User: How does this starting minibinder sit on its target, a mismatch-specific DNA-glycosylase from Rhodospirillales?

Starting design: MSEYLDDLNPPEQWATLKDEIGNQFDLLDELQKEYAATGSGAHKQYILRQAENILIELEEQTRDFIKFIEEVKKQ

Target: MKPVNKSSGHILPDVLARDLKIIFCGSAASSSSAREKAYYAGTGNKFWTTIFDIGLTPRILLPQDYSILLNFGIGLTDIAKTTYGCDQSIPKESDDPDRLHKLIIEMQPTVIAFVGKRAAKVFCSSEFNKKTVNYGLQKECIGRTTLYALPSPSGLAKRYWDLNPWQEMANLVNESSTK

Modelled complex:
């Protein structure tokens, strides 16, 4: 087994194609997701059930089948690709908002959906000098790409979970696609 | 987990950190029941792997709780 190459040292590979409906952008892979080599693989994580419940996928996918999201017009990335762990353990130097900007320009997604406030704050502070980010649709865009900030689907904070911003985003995307 | 804490006062932050740890023990309880019920060796290995993931995350959560306490002590 070859060691991980530092120039290719992404914890999880990006899932990308041009003109996707949504690219979900998290902060960094959780320890569970890094260990499982799959997006949103933590026990109790609501990501997979949520995107099914709001109509983005036709069935509940298993985390290890994450690349199938491309068949539904959905991509995956993170703001920090070379580290894993909880938000408090992510080195600031591993955040790469410039990479995400270039990705948006190249791939032209309809929506970038930040999964959790940390990813949204890192990107929006770099791009727009914003100090705070609220959940939901952001005023700012990158070209034709709309920005959304979503509550984290982690199962750790059940009392603060809110499906509404997720459903709003899905409605916006589905409305655009059916025209 | 940590994204909700910025909006809360310290007593609410404490409660949230405690609740998140409690949720992990709830998940461990469910895994223990599944482990006891299954006769499948493959299913047992899957359950053990899930329990390992929970325990790794618990370690991180307890360190975060310590950091919270350290920050409050500075006030």
């Amino acid at each position: 087994m070859k060691p991980v190459n530092k120039s290719s040292g992404h914890i999880l590979p990006d899932v990308l194609a041009r003109d996707l409906k949504i690219i979900f952008c998290g902060s960094a892979a959780s320890s569970s997701s890094a260990r499982e080599k799959a997006y949103y693989a933590g026990t109790g994580n609501k990501f997979w059930t949520t995107i099914f419940d709001i109509g983005l996928t036709p069935r509940i996918l298993l985390p290890q089948d994450y690349s199938i999201l491309l068949n539904f017009g959905i991509g995956l990335t993170d703001i920090a690709k070379t580290t894993y762990g909880c938000d408090q353990s992510i080195p600031k130097e591993s955040d790469d908002p410039d990479r995400l900007h270039k990705l948006i320009i190249e791939m032209q997604p309809t929506v970038i959906a930040f999964v959790g406030k940390r990813a949204a704050k890192v990107f929006c502070s770099s791009e727009f000098n914003k100090k705070t980010v609220n959940y939901g649709l952001q005023k700012e865009c990158i070209g034709r790409t709309t920005l959304y900030a979503l509550p984290s689907p982690s199962g750790l904070a059940k009392r603060y979970w809110d499906l509404n911003p997720w459903q709003e985003m899905a409605n916006l995307v589905n409305e655009s696609s059916t025209k | 987990m940590s994204e909700y804490l910025d909006d809360l006062n310290p007593p609410e932050q404490w409660a949230t950190l405690k609740d998140e740890i409690g949720n992990q023990f709830d998940l461990l309880d469910e895994l223990q029941k599944e482990y006891a019920a299954t006769g499948s060796g493959a299913h047992k290995q899957y359950i053990l792997r899930q329990a390992e993931n929970i325990l790794i995350e618990l370690e991180e959560q307890t360190r975060d709780f310590i950091k919270f306490i350290e920050e409050v002590k500075k006030q």

Expert: The binder's 75 residues form an N-terminal loop and two helices. The loop reaches target K117 and Y135, helix 1 lies along target L156 to Y160, and helix 2 covers target S31, S32, R35, E36 and T43. All structures and binding effects here, however reasonable, are computed rather than measured. Each variant is compared with the parent sequence, the best design so far.

User: What do L8->M and I56->Q do together?

Expert: The variant is far less likely to bind, by the model. In the parent, loop residue L8 only grazes target Y160, and I56 in helix 2 grazes target S31 and R35. The variant cannot be placed reliably, and such light contacts explain neither the drop nor which replacement causes it.

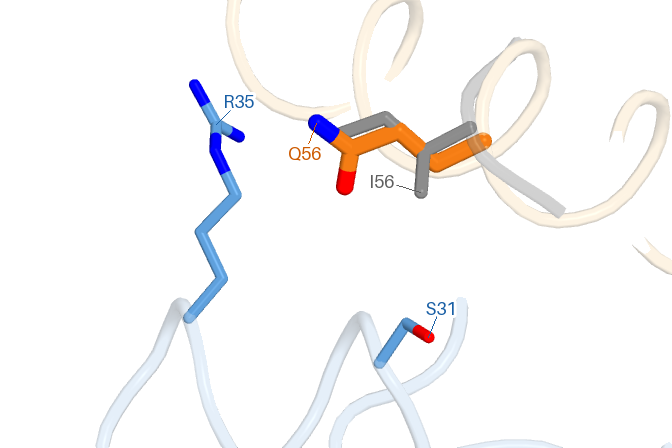
I56->Q is overlaid on the parent's pose near target S31 and R35, with the old side chain gray, the new one orange and target residues blue. Dashes in these pictures mark polar contacts in a single prediction; the description keeps to bonds found in a majority of the models.

User: What about E20->R in helix 1?

Expert: Predicted binding becomes far more likely, and this variant becomes the parent sequence. Arginine keeps the packing against target L156 and adds a hydrogen bond to target Q88, although binder D19 loses its salt bridge to target R159. Its longer reach and hydrogen-bond donors probably suit this spot.

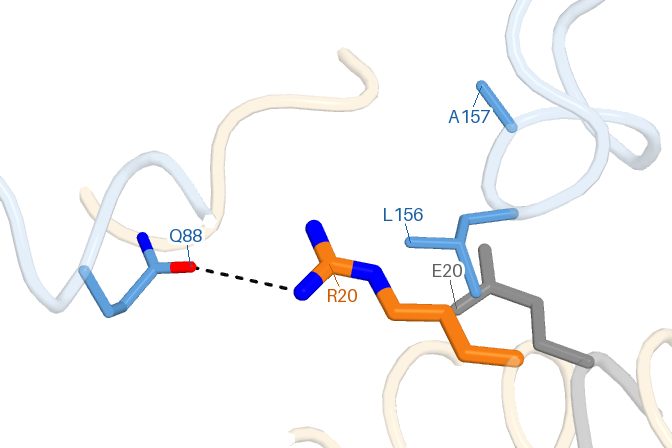
E20->R is shown with target Q88, L156 and A157.

User: And E3->W with N53->W?

Expert: The model rates this pair far less likely to bind and finds no dependable pose. Binder E3 hydrogen-bonds to target Y135 and the K117 backbone, while binder N53 bonds to target R35 and E36. Bulky tryptophans probably cannot reproduce these polar links, though either replacement could be responsible.

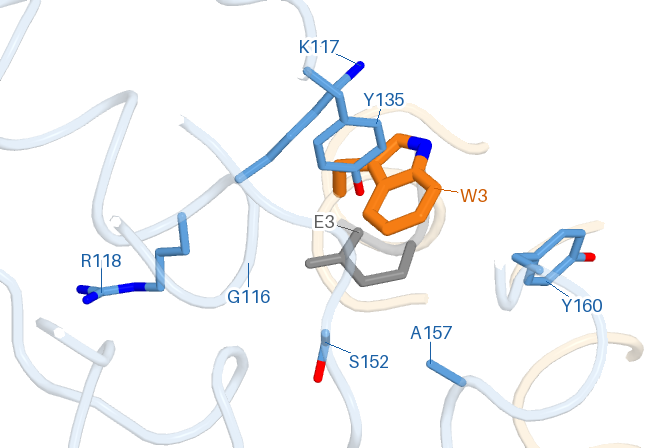
E3->W is shown among target residues including K117, Y135, S152 and Y160.

User: How does D7->Q in the loop fare?

Expert: It is far less likely to bind, by the model. The parent's D7 forms salt bridges with target K117 and K121. Glutamine is polar but neutral, and the variant's placement is uncertain, suggesting that negative charge helps anchor the loop.

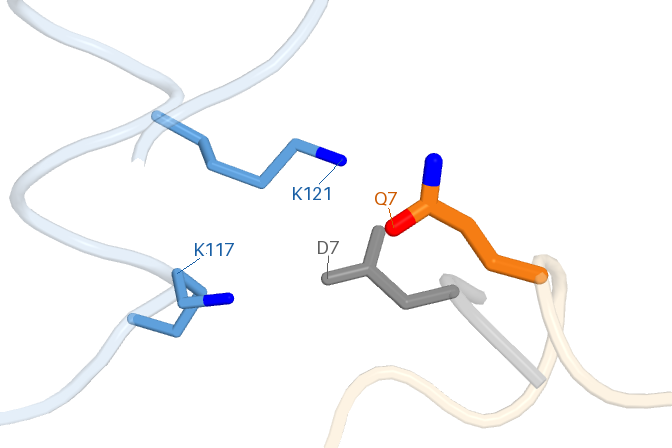
D7->Q is overlaid on the parent's pose beside target K117 and K121.

User: What happens with E52->L in helix 2?

Expert: Binding is predicted to be less likely. Binder E52 rests against target R35 and forms a salt bridge with it, whereas leucine hardly reaches it. Losing both charge pairing and packing plausibly accounts for the decline.

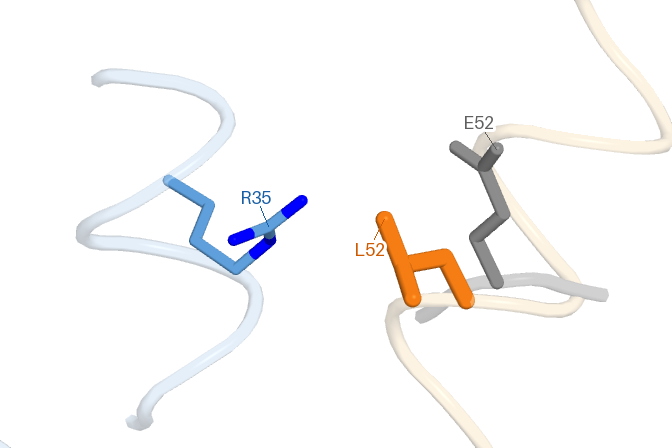
E52->L is shown beside target R35.

User: And E57->R, further along that helix?

Expert: This variant comes out far less likely to bind, with no trustworthy modelled pose. Binder E57 hydrogen-bonds to target S32. Arginine is longer, oppositely charged and a donor instead of an acceptor, any of which might disrupt the fit.

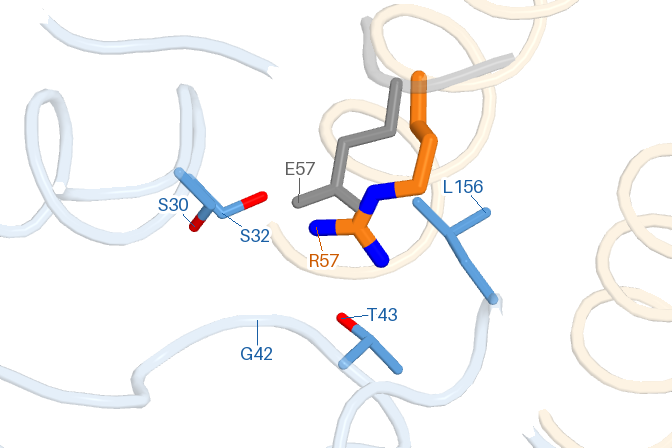
E57->R is overlaid on the parent's pose near target S30, S32, G42, T43 and L156.

User: What about D19->T with N23->K?

Expert: Together they make binding far less likely, by the model. In helix 1, D19 lies against target R159, while N23 touches target K158 and hydrogen-bonds to the target's G155 backbone. No reliable pose emerges. Removing an acid and adding a lysine beside basic residues may cause repulsion, but neither replacement is tried alone.

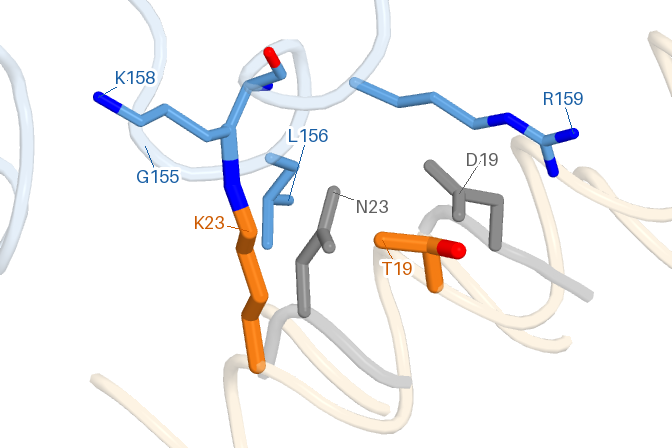
D19->T and N23->K are shown with target G155, L156, K158 and R159.

User: What does L5->T do?

Expert: It leaves the design far less likely to bind in the prediction. Loop residue L5 packs against target Q88, and with threonine the binder's position is unresolved. A shorter, more polar side chain may fail to hold the loop there.

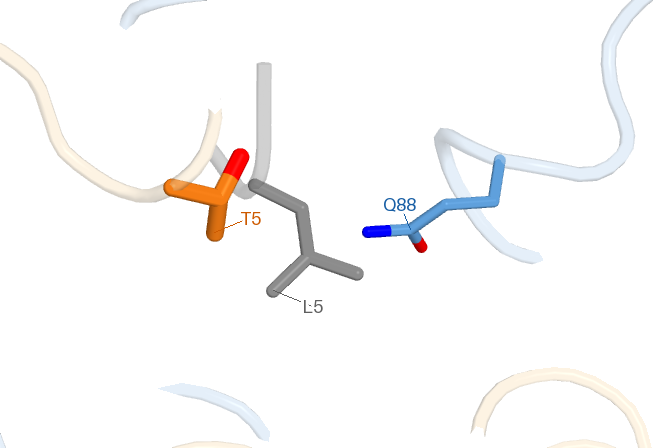
L5->T is shown beside target Q88.

User: How about Q24->I in helix 1?

Expert: The model finds it more likely to bind, so I24 joins R20 in the parent sequence. Both side chains contact target L156, but nonpolar isoleucine is presumably a better partner for leucine. Binder N23 also shifts its hydrogen bond from the target's G155 backbone to that of L156, and now packs against that residue.

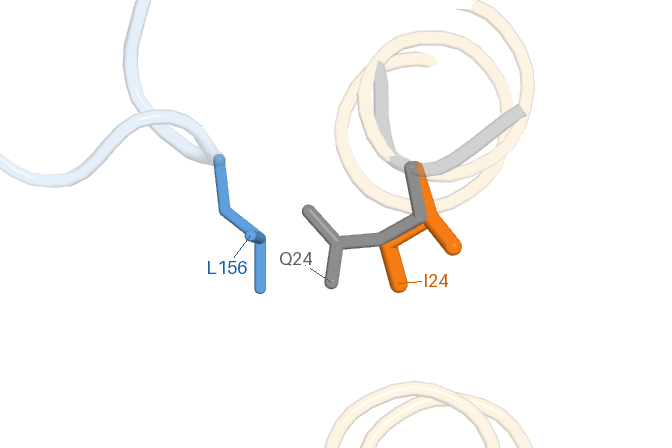
Q24->I is shown beside target L156.

User: And M1->V with E60->M?

Expert: This variant is less likely to bind, by the model. Binder position 1 touches target Y160 either way. In helix 2, position 60 trades a hydrogen bond to target S31 for packing against target G85, while binder E57 switches its bond from target S32 to S31. That rearrangement may be the cost, though V1 could contribute.

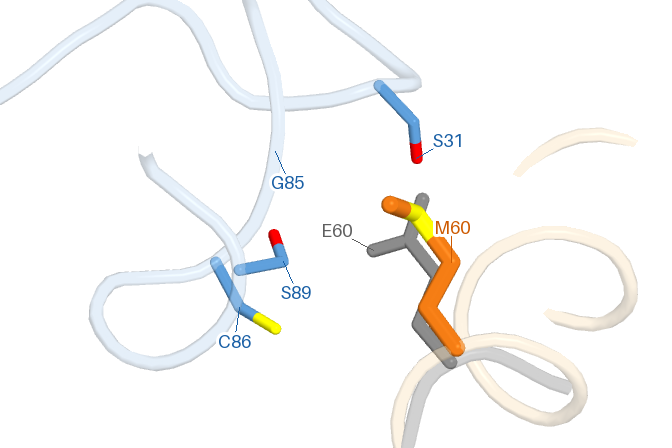
E60->M is shown with target S31, G85, C86 and S89.

User: What comes of K74->R?

Expert: The predicted chance of binding is about the same, and the parent keeps K74. Near the end of helix 2, neither side chain makes lasting contact with the target, and the charge is preserved.

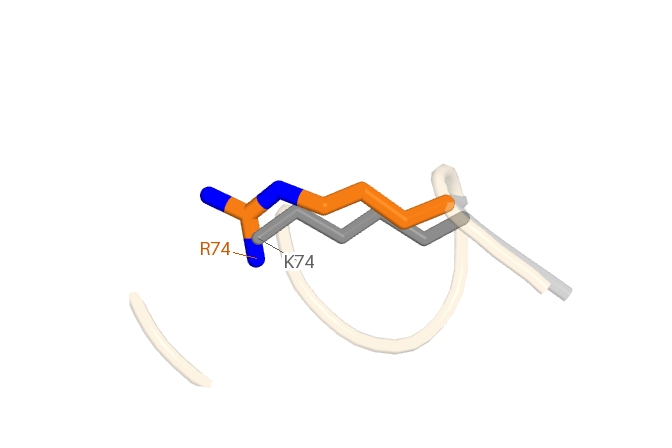
K74->R is shown with no target residue close enough to draw.

User: What about R20->E with N53->D?

Expert: By the model, binding is far less likely, and no pose is dependable. Binder R20 hydrogen-bonds to target Q88, and reverting it undoes an earlier large gain. Aspartate at binder position 53 might also repel target E36, to which asparagine hydrogen-bonds, but its own effect is not isolated.

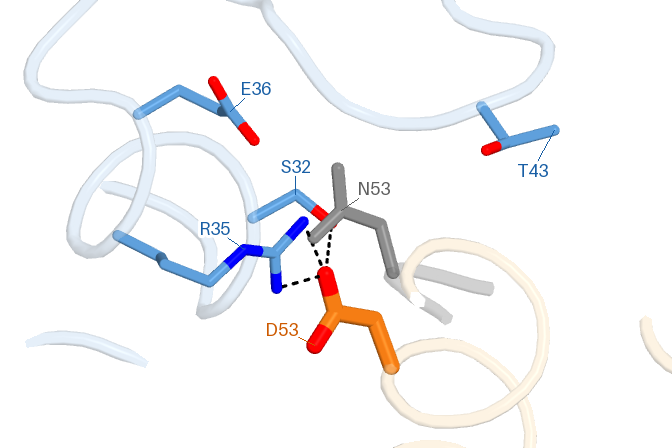
N53->D is shown with target S32, R35, E36 and T43.

User: How does Y4->N in the loop compare?

Expert: It is about as likely to bind, by the model, and is not carried forward. In the current parent, Y4 lies against target D87, K117, R118 and K121, while asparagine only brushes the last three. The ring's packing therefore seems dispensable.

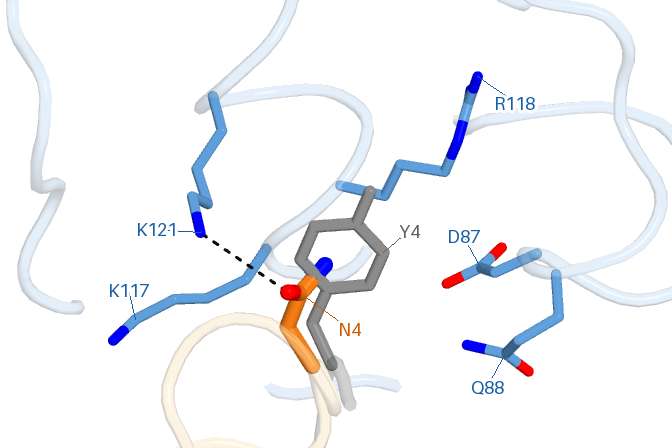
Y4->N is shown with target D87, Q88, K117, R118 and K121.

User: And Q61->W in helix 2?

Expert: The prediction makes it far less likely to bind. Tryptophan keeps glutamine's contact with target L156 and adds target C86, while binder L27 loses contact with target G44. The large ring may disturb how the helices sit, but the contacts alone do not explain so large a drop.

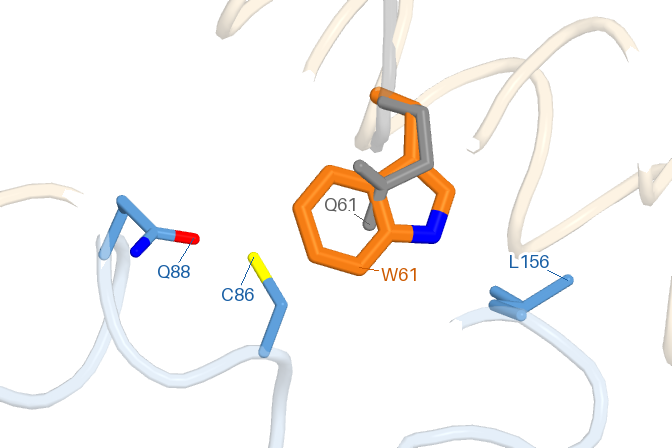
Q61->W is shown with target C86, Q88 and L156.

User: What do I54->L and D64->V do together?

Expert: They make binding more likely, by the model, and both enter the parent sequence. In helix 2, leucine packs against target T43 as isoleucine does, and valine settles against target Q88, which aspartate only skims. Better nonpolar packing is a plausible reason, but neither replacement can take the credit alone.

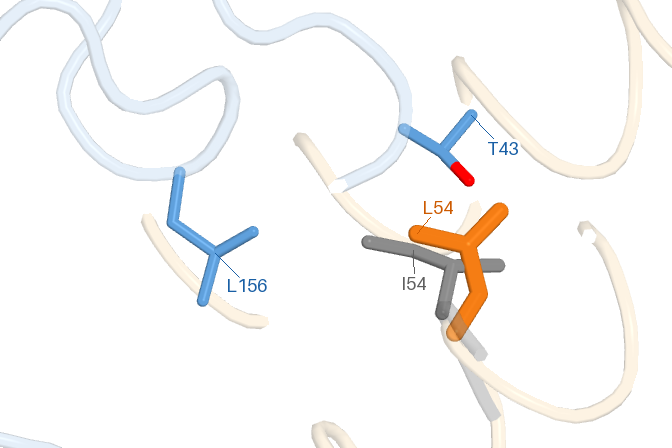
I54->L is shown with target T43 and L156.

User: What about S2->D in the loop?

Expert: The modelled likelihood of binding is essentially unchanged, so S2 stays. Serine lightly touches target K117, Y135 and Y160, whereas aspartate forms a salt bridge with K117 and a hydrogen bond with Y135. Binder E3, however, loses a hydrogen bond to each of those two, so the effects may cancel.

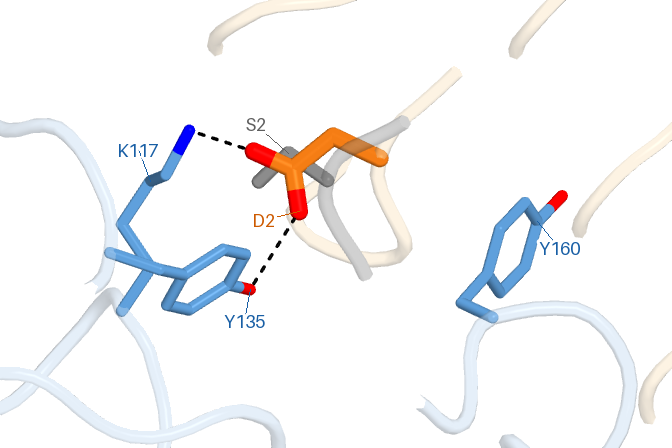
S2->D is shown with target K117, Y135 and Y160.

User: Which design is best overall?

Expert: The one carrying E20->R, Q24->I, I54->L and D64->V. The model places it confidently and rates it far more likely to bind than the start.

Final design: MSEYLDDLNPPEQWATLKDRIGNIFDLLDELQKEYAATGSGAHKQYILRQAENLLIELEEQTRVFIKFIEEVKKQ

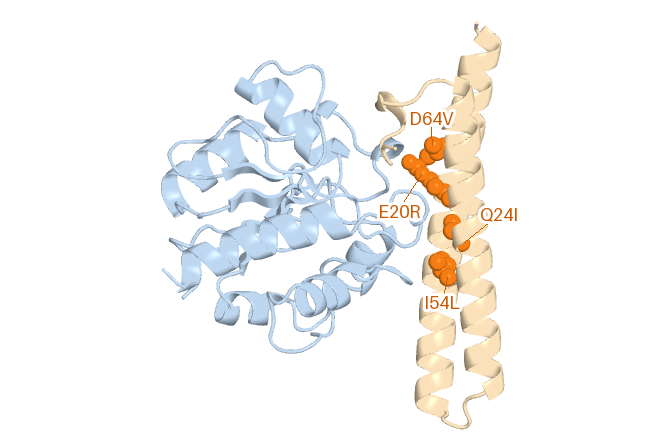
The whole final complex is shown with the target pale blue, the binder pale orange and side chains that differ from the start as orange spheres.

User: What does this target want from a binder?

Expert: The predictions favor nonpolar packing surrounded by well-matched polar contacts. Target L156 suits binder I24 and the long R20, which also hydrogen-bonds to target Q88. Binder L5 is favored against Q88 too, and binder L54 and V64, supported only as a pair, meet target T43 and Q88.

Acids are favored at binder D7, facing target K117 and K121, at binder E52, facing target R35, and at binder E57, facing target S32. The binder's polar E3, D19, N23, N53 and E60 also look worth keeping, though that evidence comes from paired replacements. Binder positions 2, 4 and 74 tolerate the changes tried.

The predictions argue against removing or reversing the anchoring negative charges, shrinking binder L5 to threonine, or putting tryptophan at binder position 61, even though it adds a contact.